# An antibody against a MoaF-related domain

A histidine sits among the aromatic and aliphatic side chains on the strands of our target, a bacterial MoaF-related domain-containing protein. Loops bearing charged residues complete the site. Every structure here is predicted and every binding outcome inferred from those predictions, with nothing measured.

Target sequence: MHYPMIGKKYLVRFPTMSFILHFISETKLQFIVEKSPDLPSGSSHIVDITIQPLRDEIFLVSWQEASGNTVVHIEDFKNHEMHAFLTMKDLSFVRQTAPLIEQE

Starting antibody Fv: VH: QVHLVQSGAEVKEPGSSVTVSCKASGGNFSKYATSWVRQAPGQGLEWMGGILPMASTATSAQRFQGRVTFTADESTTTVYMDLSSLRSDDTAVYYCARSLREAGPYFGFYDFDYFESWGQGTLVTVSS VL: EIVMTQSPATLSLSSGERATLSCRASRSVRKFLAWYQQKPGQAPRLLIYDASKLATGFSARFAGSGSGTEFTLTISSLQSEDSAIYYCQQNIESRLLTFGQGTKVEIK

Predicted structure:
Amino acid sequence: MHYPMIGKKYLVRFPTMSFILHFISETKLQFIVEKSPDLPSGSSHIVDITIQPLRDEIFLVSWQEASGNTVVHIEDFKNHEMHAFLTMKDLSFVRQTAPLIEQE
Amino acid sequence: QVHLVQSGAEVKEPGSSVTVSCKASGGNFSKYATSWVRQAPGQGLEWMGGILPMASTATSAQRFQGRVTFTADESTTTVYMDLSSLRSDDTAVYYCARSLREAGPYFGFYDFDYFESWGQGTLVTVSS
Amino acid sequence: EIVMTQSPATLSLSSGERATLSCRASRSVRKFLAWYQQKPGQAPRLLIYDASKLATGFSARFAGSGSGTEFTLTISSLQSEDSAIYYCQQNIESRLLTFGQGTKVEIK
Repeated sequence: MHYPMIGKKYLVRFPTMSFILHFISETKLQFIVEKSPDLPSGSSHIVDITIQPLRDEIFLVSWQEASGNTVVHIEDFKNHEMHAFLTMKDLSFVRQTAPLIEQE
Repeated sequence: QVHLVQSGAEVKEPGSSVTVSCKASGGNFSKYATSWVRQAPGQGLEWMGGILPMASTATSAQRFQGRVTFTADESTTTVYMDLSSLRSDDTAVYYCARSLREAGPYFGFYDFDYFESWGQGTLVTVSS
Repeated sequence: EIVMTQSPATLSLSSGERATLSCRASRSVRKFLAWYQQKPGQAPRLLIYDASKLATGFSARFAGSGSGTEFTLTISSLQSEDSAIYYCQQNIESRLLTFGQGTKVEIK
């Protein structure tokens, strides 16, 4: 299996927000809001992504937002965790780590 | 192409309130933020704040905090600006304007963007 | 708050001349700067975004340049329909947007 996450959903909880990552395809990722300070639960976004296998069920997932943010995820399916790295357009930098919890 | 149509001109007494509506047609109403920008006679442009309809979360420029409220109605694709405690220096043309690009998925960080589409403007005159 | 300062206040030129408008930011806005054109009695129109990208419906006679704190709008051959007020606007502080005070372009 090349990409074990395709067609699956994963819950990610950060301190102030949580969402479900739905890997629709190798190029499409859907965010579904579970909890957010700004957005209602159930709202969703689809982003165009690049997935690069690193090793042993560990994948680099990256994209740029039209707003100017750069997003990198390390999805570690071996250890069931993910790392998010966000560079905002003003160059502020956010790093978050959370368990990667398969849904359904 | 997005079109923004605003409510008509208003003449108000000092101390009263005004509501200006901005109805959108075309495009995705929910995912694009709408801002309000005002222009006093012979003056420049002043950003007042705005709202992302899908979030119902509003931001007000510091100068207007406590006096302005932004709301959105998804069913009519209309954004409202309510400005209270009016005074003579609130006399201006009030524009609604829609962000060029949609809000992103990391929503502690959604941004108002450049203003691609503008309403026709609403003159609010506060008698002195 | 990022203060945007435009110069000159008024630019009076003949048709066909090159117009150069300046915009200075009090802090770096990187590339996140727009220019708007406003004609009398009309709403502003987005002219340039991301410092140098031309908006739909404008001639290539308009060009934006700069980054950081110094930005320029150039009109290569001024036409009568270009008579307007031009505003710059920073978008790096997206929850606190600010405009320059404007430059009025007049045709003699």

Antibody residues are marked heavy or light, and numbering runs sequentially along each chain. Each trial makes one or more swaps in the template, the best design so far, and is judged against it.

## The light chain and the target's K89 loop

Q: Does light I92D improve binding, or is it a liability?

A: It is predicted to be a large liability. The CDR-L3 isoleucine rests against target D90, whereas the variant cannot be placed reliably on the target. Repulsion between the aspartates is a plausible cause.

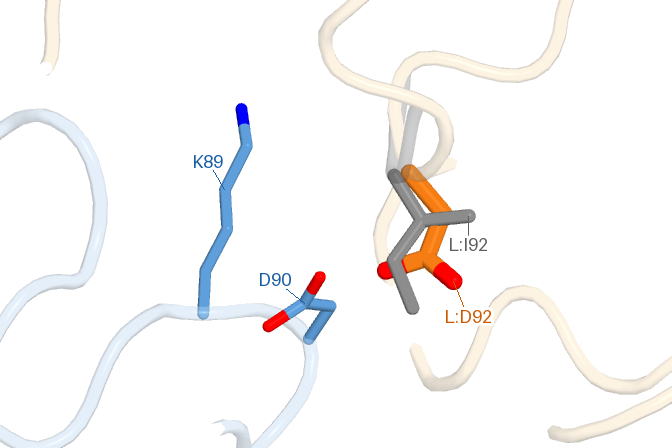
Light I92D overlaid on the earlier pose near target K89 and D90, with the old side chain gray, the new one orange and target residues blue. Dashes in these pictures mark polar contacts in a single prediction; the text follows the consensus of the predictions, so the two can differ.

Q: Does light R30E hurt or help?

A: It hurts predicted binding badly. The CDR-L1 arginine hydrogen-bonds to the backbone of target K89 and lies against target L91. With glutamate, no dependable pose emerges, perhaps partly because a carboxylate cannot donate that bond.

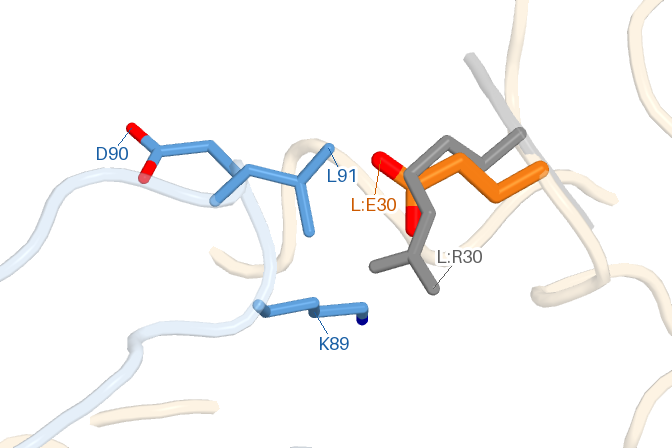
Light R30E with target K89, D90 and L91.

## CDR-H3 and the target's strands

Q: How do heavy P105F and Y106L together change binding?

A: They leave predicted binding about as it is. Heavy 105 keeps target H45 and trades target F31 for L39. Leucine at heavy 106 gives up tyrosine's hydrogen bond to target H73 and its packing on target F19, F31 and V71, lying instead on target N69, L86 and M88. New hydrogen bonds from other heavy residues to target D38 may offset the losses.

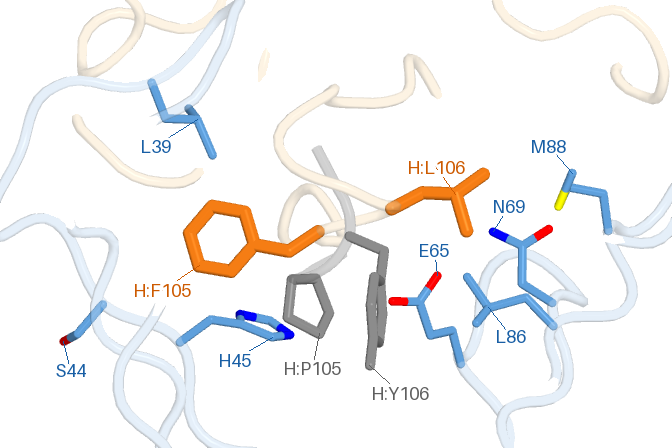
Heavy P105F and Y106L with target L39, H45, N69, L86 and M88.

Q: Do heavy F107T, G108F and D111N with light F32R make a gain-of-binding variant?

A: No, they are predicted to lose binding. In the template, the heavy residues only graze the target, while light F32 leans on target K89. The variant's placement is too uncertain to show which swap is responsible.

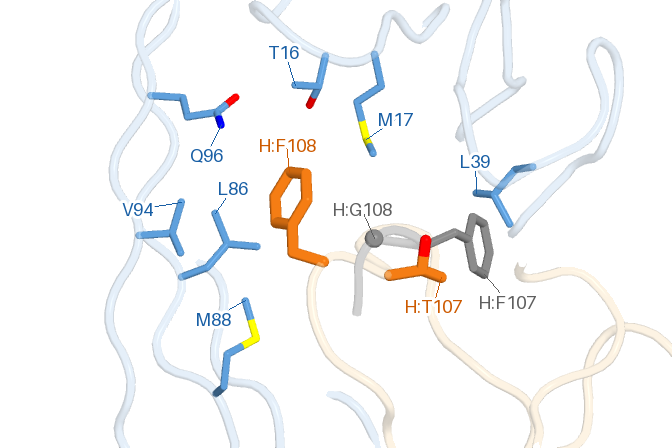
Heavy F107T and G108F with target M17, L39, L86 and M88.

Q: Is there any binding penalty from heavy F112Y?

A: None is predicted, and no bonus either. Phenylalanine makes no lasting contact, and tyrosine only brushes target K89, so the added hydroxyl seems to have little to do. The template stays.

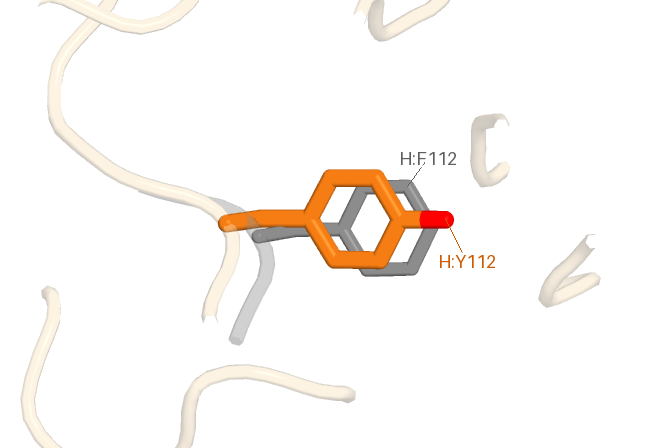
Heavy F112Y, with no target residue near enough to draw.

Q: Is heavy G104P with light R95P harmful or helpful?

A: Harmful, the prediction suggests. Heavy 104 skims target H45 and E65, and proline adds only faint contact with target S67 and N69. Light 95 has no steady partner either way. The contacts do not explain the loss, though proline may constrain either loop unfavorably.

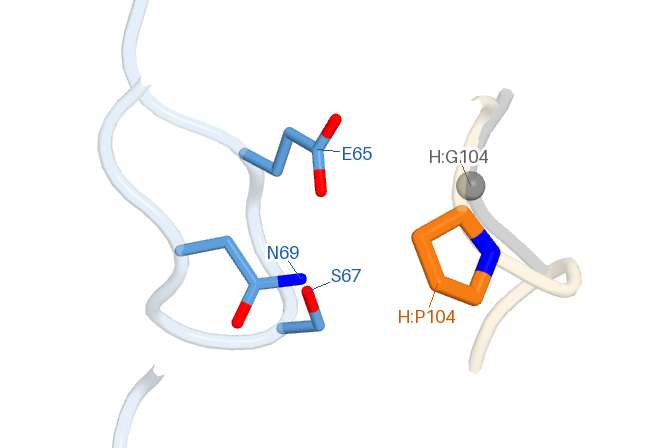
Heavy G104P with target E65, S67 and N69.

Q: Do heavy R101Y, G104S, G108S and F109R improve binding, or are they a liability?

A: They improve predicted binding, and all four enter the template. Heavy Y101 extends the packing from target A66 to S67, and heavy S104 offers target E65 a hydrogen bond, presumably through the hydroxyl glycine lacks. Heavy S108 and R109 only graze the target. As heavy 109 lets go of target M88, heavy F107 settles against target M88 and N69. This trial alone cannot divide the credit.

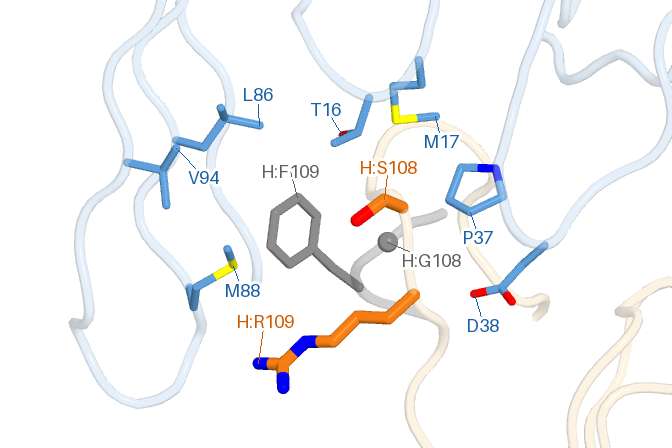
Heavy G108S and F109R with target M17, P37, D38 and M88.

Q: Do heavy T57L and Y106R hurt or help?

A: They hurt predicted binding. Leucine still meets target D38 but loses threonine's hydrogen bond. Arginine keeps a bond to target H73 and adds one to target Q96, yet loses tyrosine's packing against target V71 and H73. Placing a charge among hydrophobic residues may be costly, although either swap could be responsible.

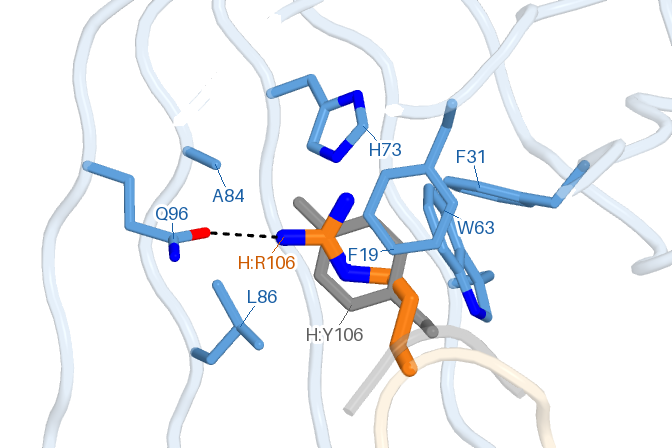
Heavy Y106R with target F19, F31, H73, L86 and Q96.

Q: How does heavy D111S change binding?

A: It boosts predicted binding and joins the template. Neither side chain holds the target steadily, but packing appears elsewhere: heavy M54 on target P40, heavy A55 on target D38 and heavy P105 on target F19. The effect looks indirect, perhaps a change in how CDR-H3 sits.

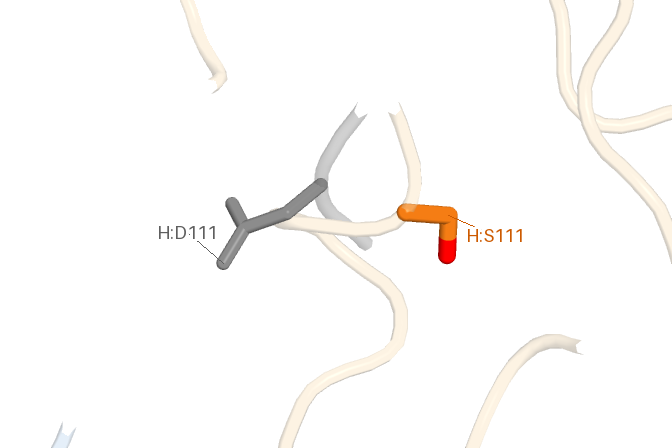
Heavy D111S, with no target residue in drawing range.

## The heavy chain and the target's D38 loop

Q: Should heavy M54I with F112Y be considered a gain-of-binding variant?

A: Yes, it gains predicted binding, and both swaps are kept. In CDR-H2, methionine touches target L39, P40 and H45. The shorter isoleucine retains only target P40, while heavy K31 picks up target H45. Heavy 112 brushes target K89 either way. The earlier neutral result for heavy F112Y points toward the isoleucine, but that was on a different template.

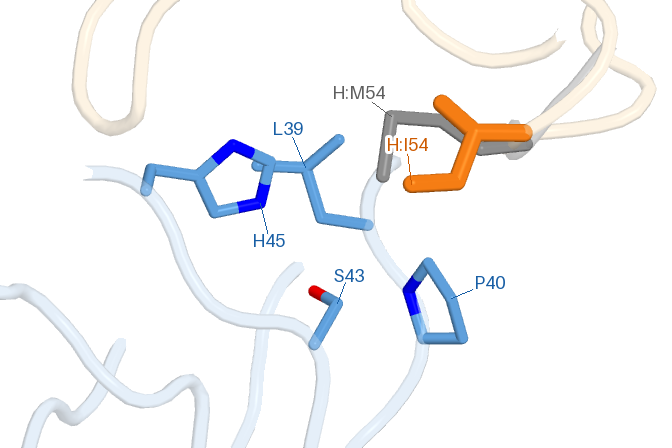
Heavy M54I with target L39, P40, S43 and H45.

Q: Is there any binding penalty from heavy F107T with light I92F?

A: Yes, a large predicted penalty. Heavy F107 now spreads across target E65, N69, V71, L86 and M88, and threonine exchanges all this for a hydrogen bond to target D38. Heavy S108 also loses its hold on target D38 and L39, while light 92 still meets target D90. Losing the heavy-chain ring is a plausible cause, but the light swap may contribute.

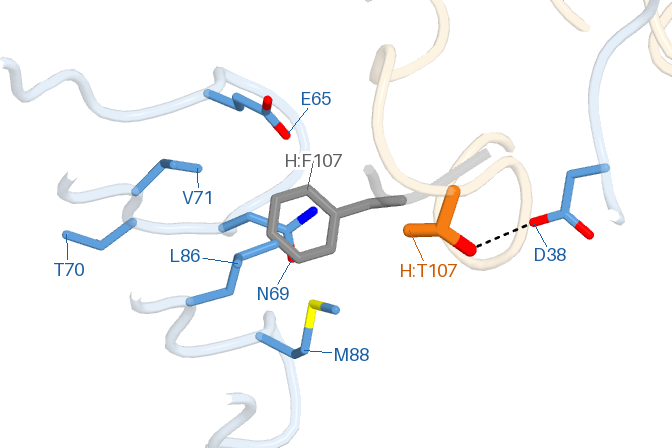
Heavy F107T with target D38, N69, V71, L86 and M88.

Q: Is heavy S108E harmful or helpful?

A: Harmful, according to the prediction. Serine hydrogen-bonds to target D38 and rests on target L39. Glutamate keeps the packing but replaces the bond with a negative charge close to the aspartate, which probably repels it.

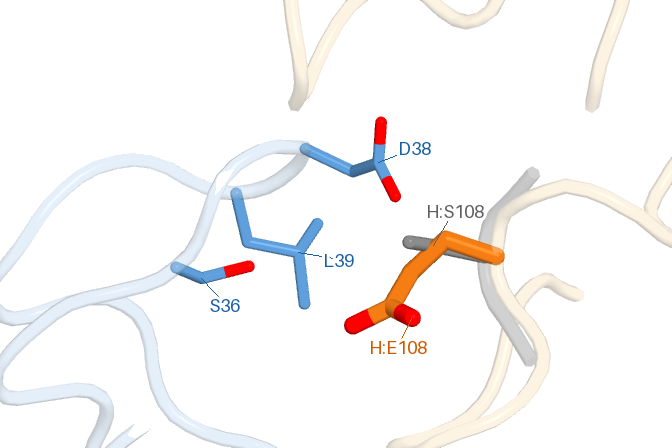
Heavy S108E with target S36, D38 and L39.

## The hydrophobic patch and its rim

Q: Do heavy K31H and Y106G improve binding, or are they a liability?

A: They are a severe predicted liability. Heavy Y106 nestles among target F14, M17, F19, F31, W63, V71 and L86 and hydrogen-bonds to target H73, whereas glycine merely grazes target L39. Histidine at heavy 31 loses lysine's bond to the target S44 backbone and loosens its contact with target H45. Uncovering the hydrophobic patch probably matters, though the swaps are not separated.

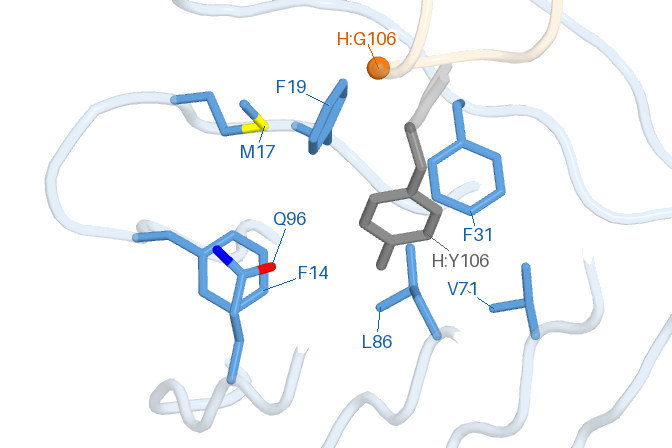
Heavy Y106G with target F14, M17, F19, F31, V71 and L86.

Q: Does heavy Y101R, a return to the starting residue, hurt or help?

A: It hurts predicted binding greatly. Both side chains lie against target A66 and S67, but elsewhere light N91 loses a hydrogen bond to target K89. This isolates the tyrosine's value in the present template. The local contacts do not explain it, though the stiffer ring may help position neighboring loops.

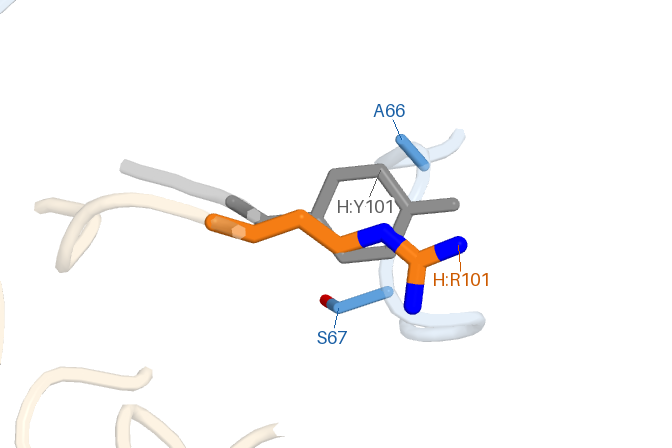
Heavy Y101R with target A66 and S67.

Q: How do heavy Y106W and light R30K change binding?

A: They sharply erode predicted binding. Tryptophan stays on the patch but loses target F14, W63 and the bond to target H73, perhaps because it is bulkier and lacks the hydroxyl. Lysine only skims target K89 and L91, without arginine's backbone bond. Both swaps look conservative, yet each removes a specific interaction.

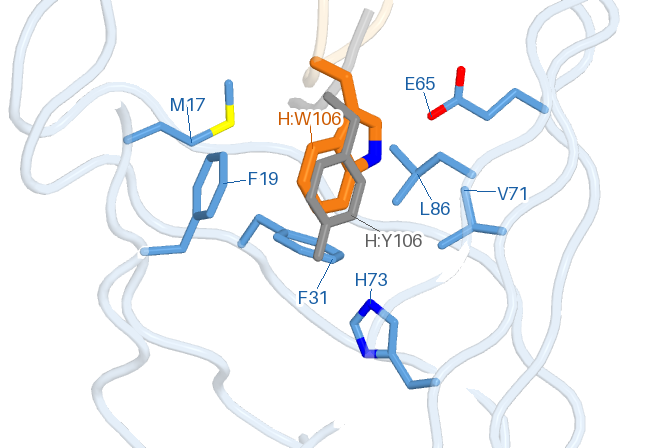
Heavy Y106W with target M17, F19, F31, V71, H73 and L86.

Q: Do heavy F107Q, S108D and D113S with light F32Y make a gain-of-binding variant?

A: No, predicted binding falls steeply. Glutamine gives up heavy F107's broad packing, and aspartate at heavy 108 loses target D38 and L39. Heavy 113 still just brushes target K89, while light Y32 keeps that lysine but loses target G68. The whole pose shifts and heavy K31 and I54 lose their contacts, so no single swap can be blamed.

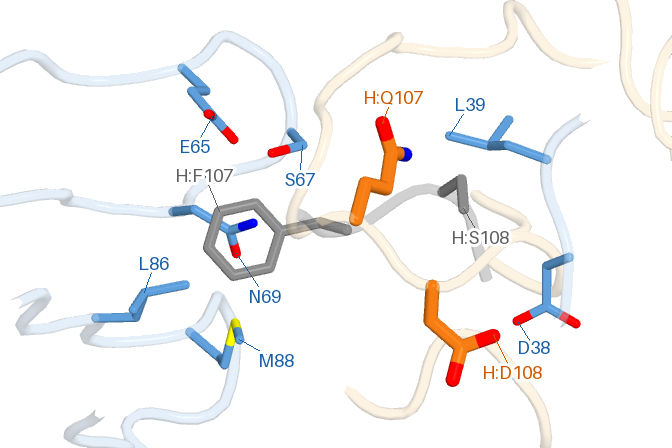
Heavy F107Q and S108D with target D38, L39, S67, N69 and M88.

Q: Is there any binding penalty from heavy I54W, Y106W, F107L and R109G?

A: Yes, a large one is predicted. Heavy W54 adds contact with target L39, but heavy W106 loses target F14, V71, H73 and L86. Heavy L107 retains only target L86 and M88, and heavy G109 drops a faint contact with target D38. Poorer coverage of the patch may outweigh any gain at its rim.

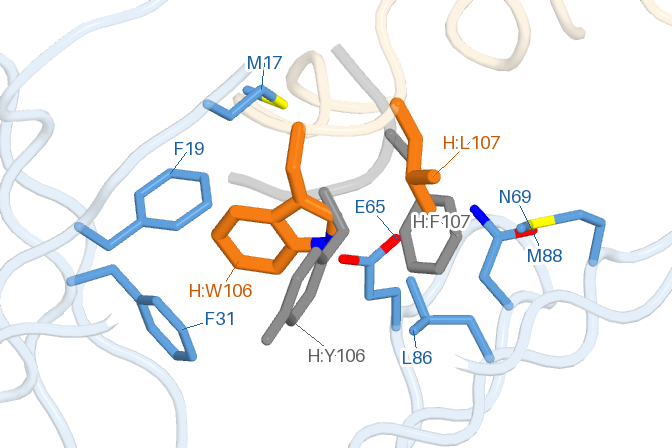
Heavy Y106W and F107L with target M17, F19, F31, L86 and M88.

Q: Is light R30V harmful or helpful?

A: Harmful, as modelled. Arginine's bond to the target K89 backbone and its packing on target L91 both disappear. Valine seems too short to reach, and its side chain cannot donate a hydrogen bond.

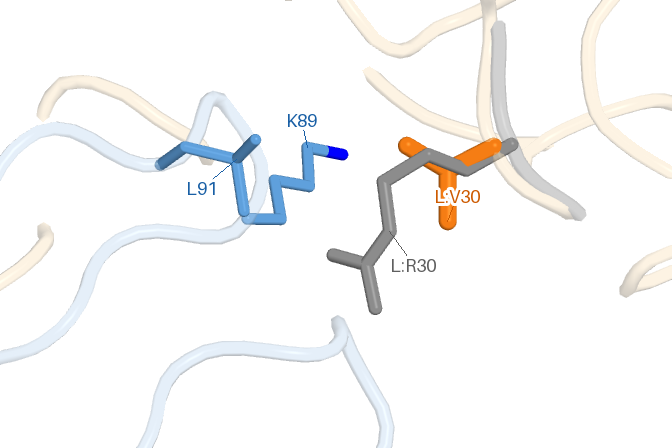
Light R30V with target K89 and L91.

## The whole interface

The best design carries heavy M54I, R101Y, G104S, G108S, F109R, D111S and F112Y, with the light chain unchanged. It is predicted to bind far better than the start, and its interface is modelled with confidence.

Final sequence: VH: QVHLVQSGAEVKEPGSSVTVSCKASGGNFSKYATSWVRQAPGQGLEWMGGILPIASTATSAQRFQGRVTFTADESTTTVYMDLSSLRSDDTAVYYCARSLYEASPYFSRYSYDYFESWGQGTLVTVSS VL: EIVMTQSPATLSLSSGERATLSCRASRSVRKFLAWYQQKPGQAPRLLIYDASKLATGFSARFAGSGSGTEFTLTISSLQSEDSAIYYCQQNIESRLLTFGQGTKVEIK

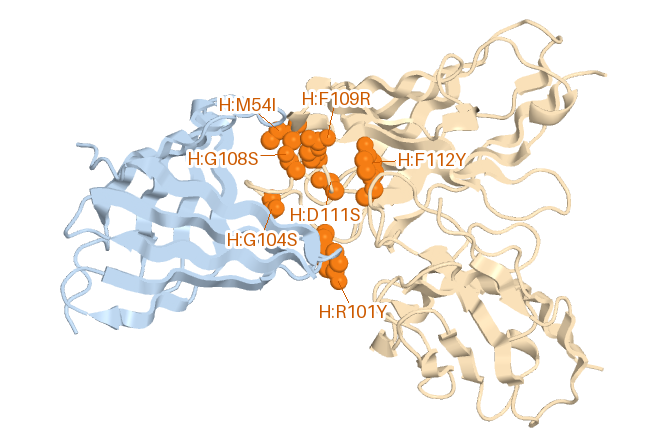
The final complex, with the target pale blue, the antibody pale orange and side chains that differ from the start as orange spheres.

The predictions favor aromatic side chains on the target's hydrophobic strands: tyrosine at heavy 106, which also hydrogen-bonds to target H73, and phenylalanine at heavy 107 over target V71, L86 and M88. These positions change only alongside others, and an early variant with leucine at heavy 106 holds level, so neither ring is shown to be irreplaceable.

Around them, the predictions favor tyrosine at heavy 101 against target A66 and S67, small hydrogen-bonding serines at heavy 104 and 108 facing target E65 and D38, and serine over aspartate at heavy 111. Heavy K31 and I54 meet the rim at target S44, H45 and P40. On the light chain, the favored set is arginine at 30 for the target K89 backbone, phenylalanine at 32 and asparagine at 91 around that lysine, and isoleucine at 92 against target D90. The predictions argue against acidic side chains beside target D38 or D90, shorter replacements for light R30, and combinations that strip packing from the hydrophobic patch.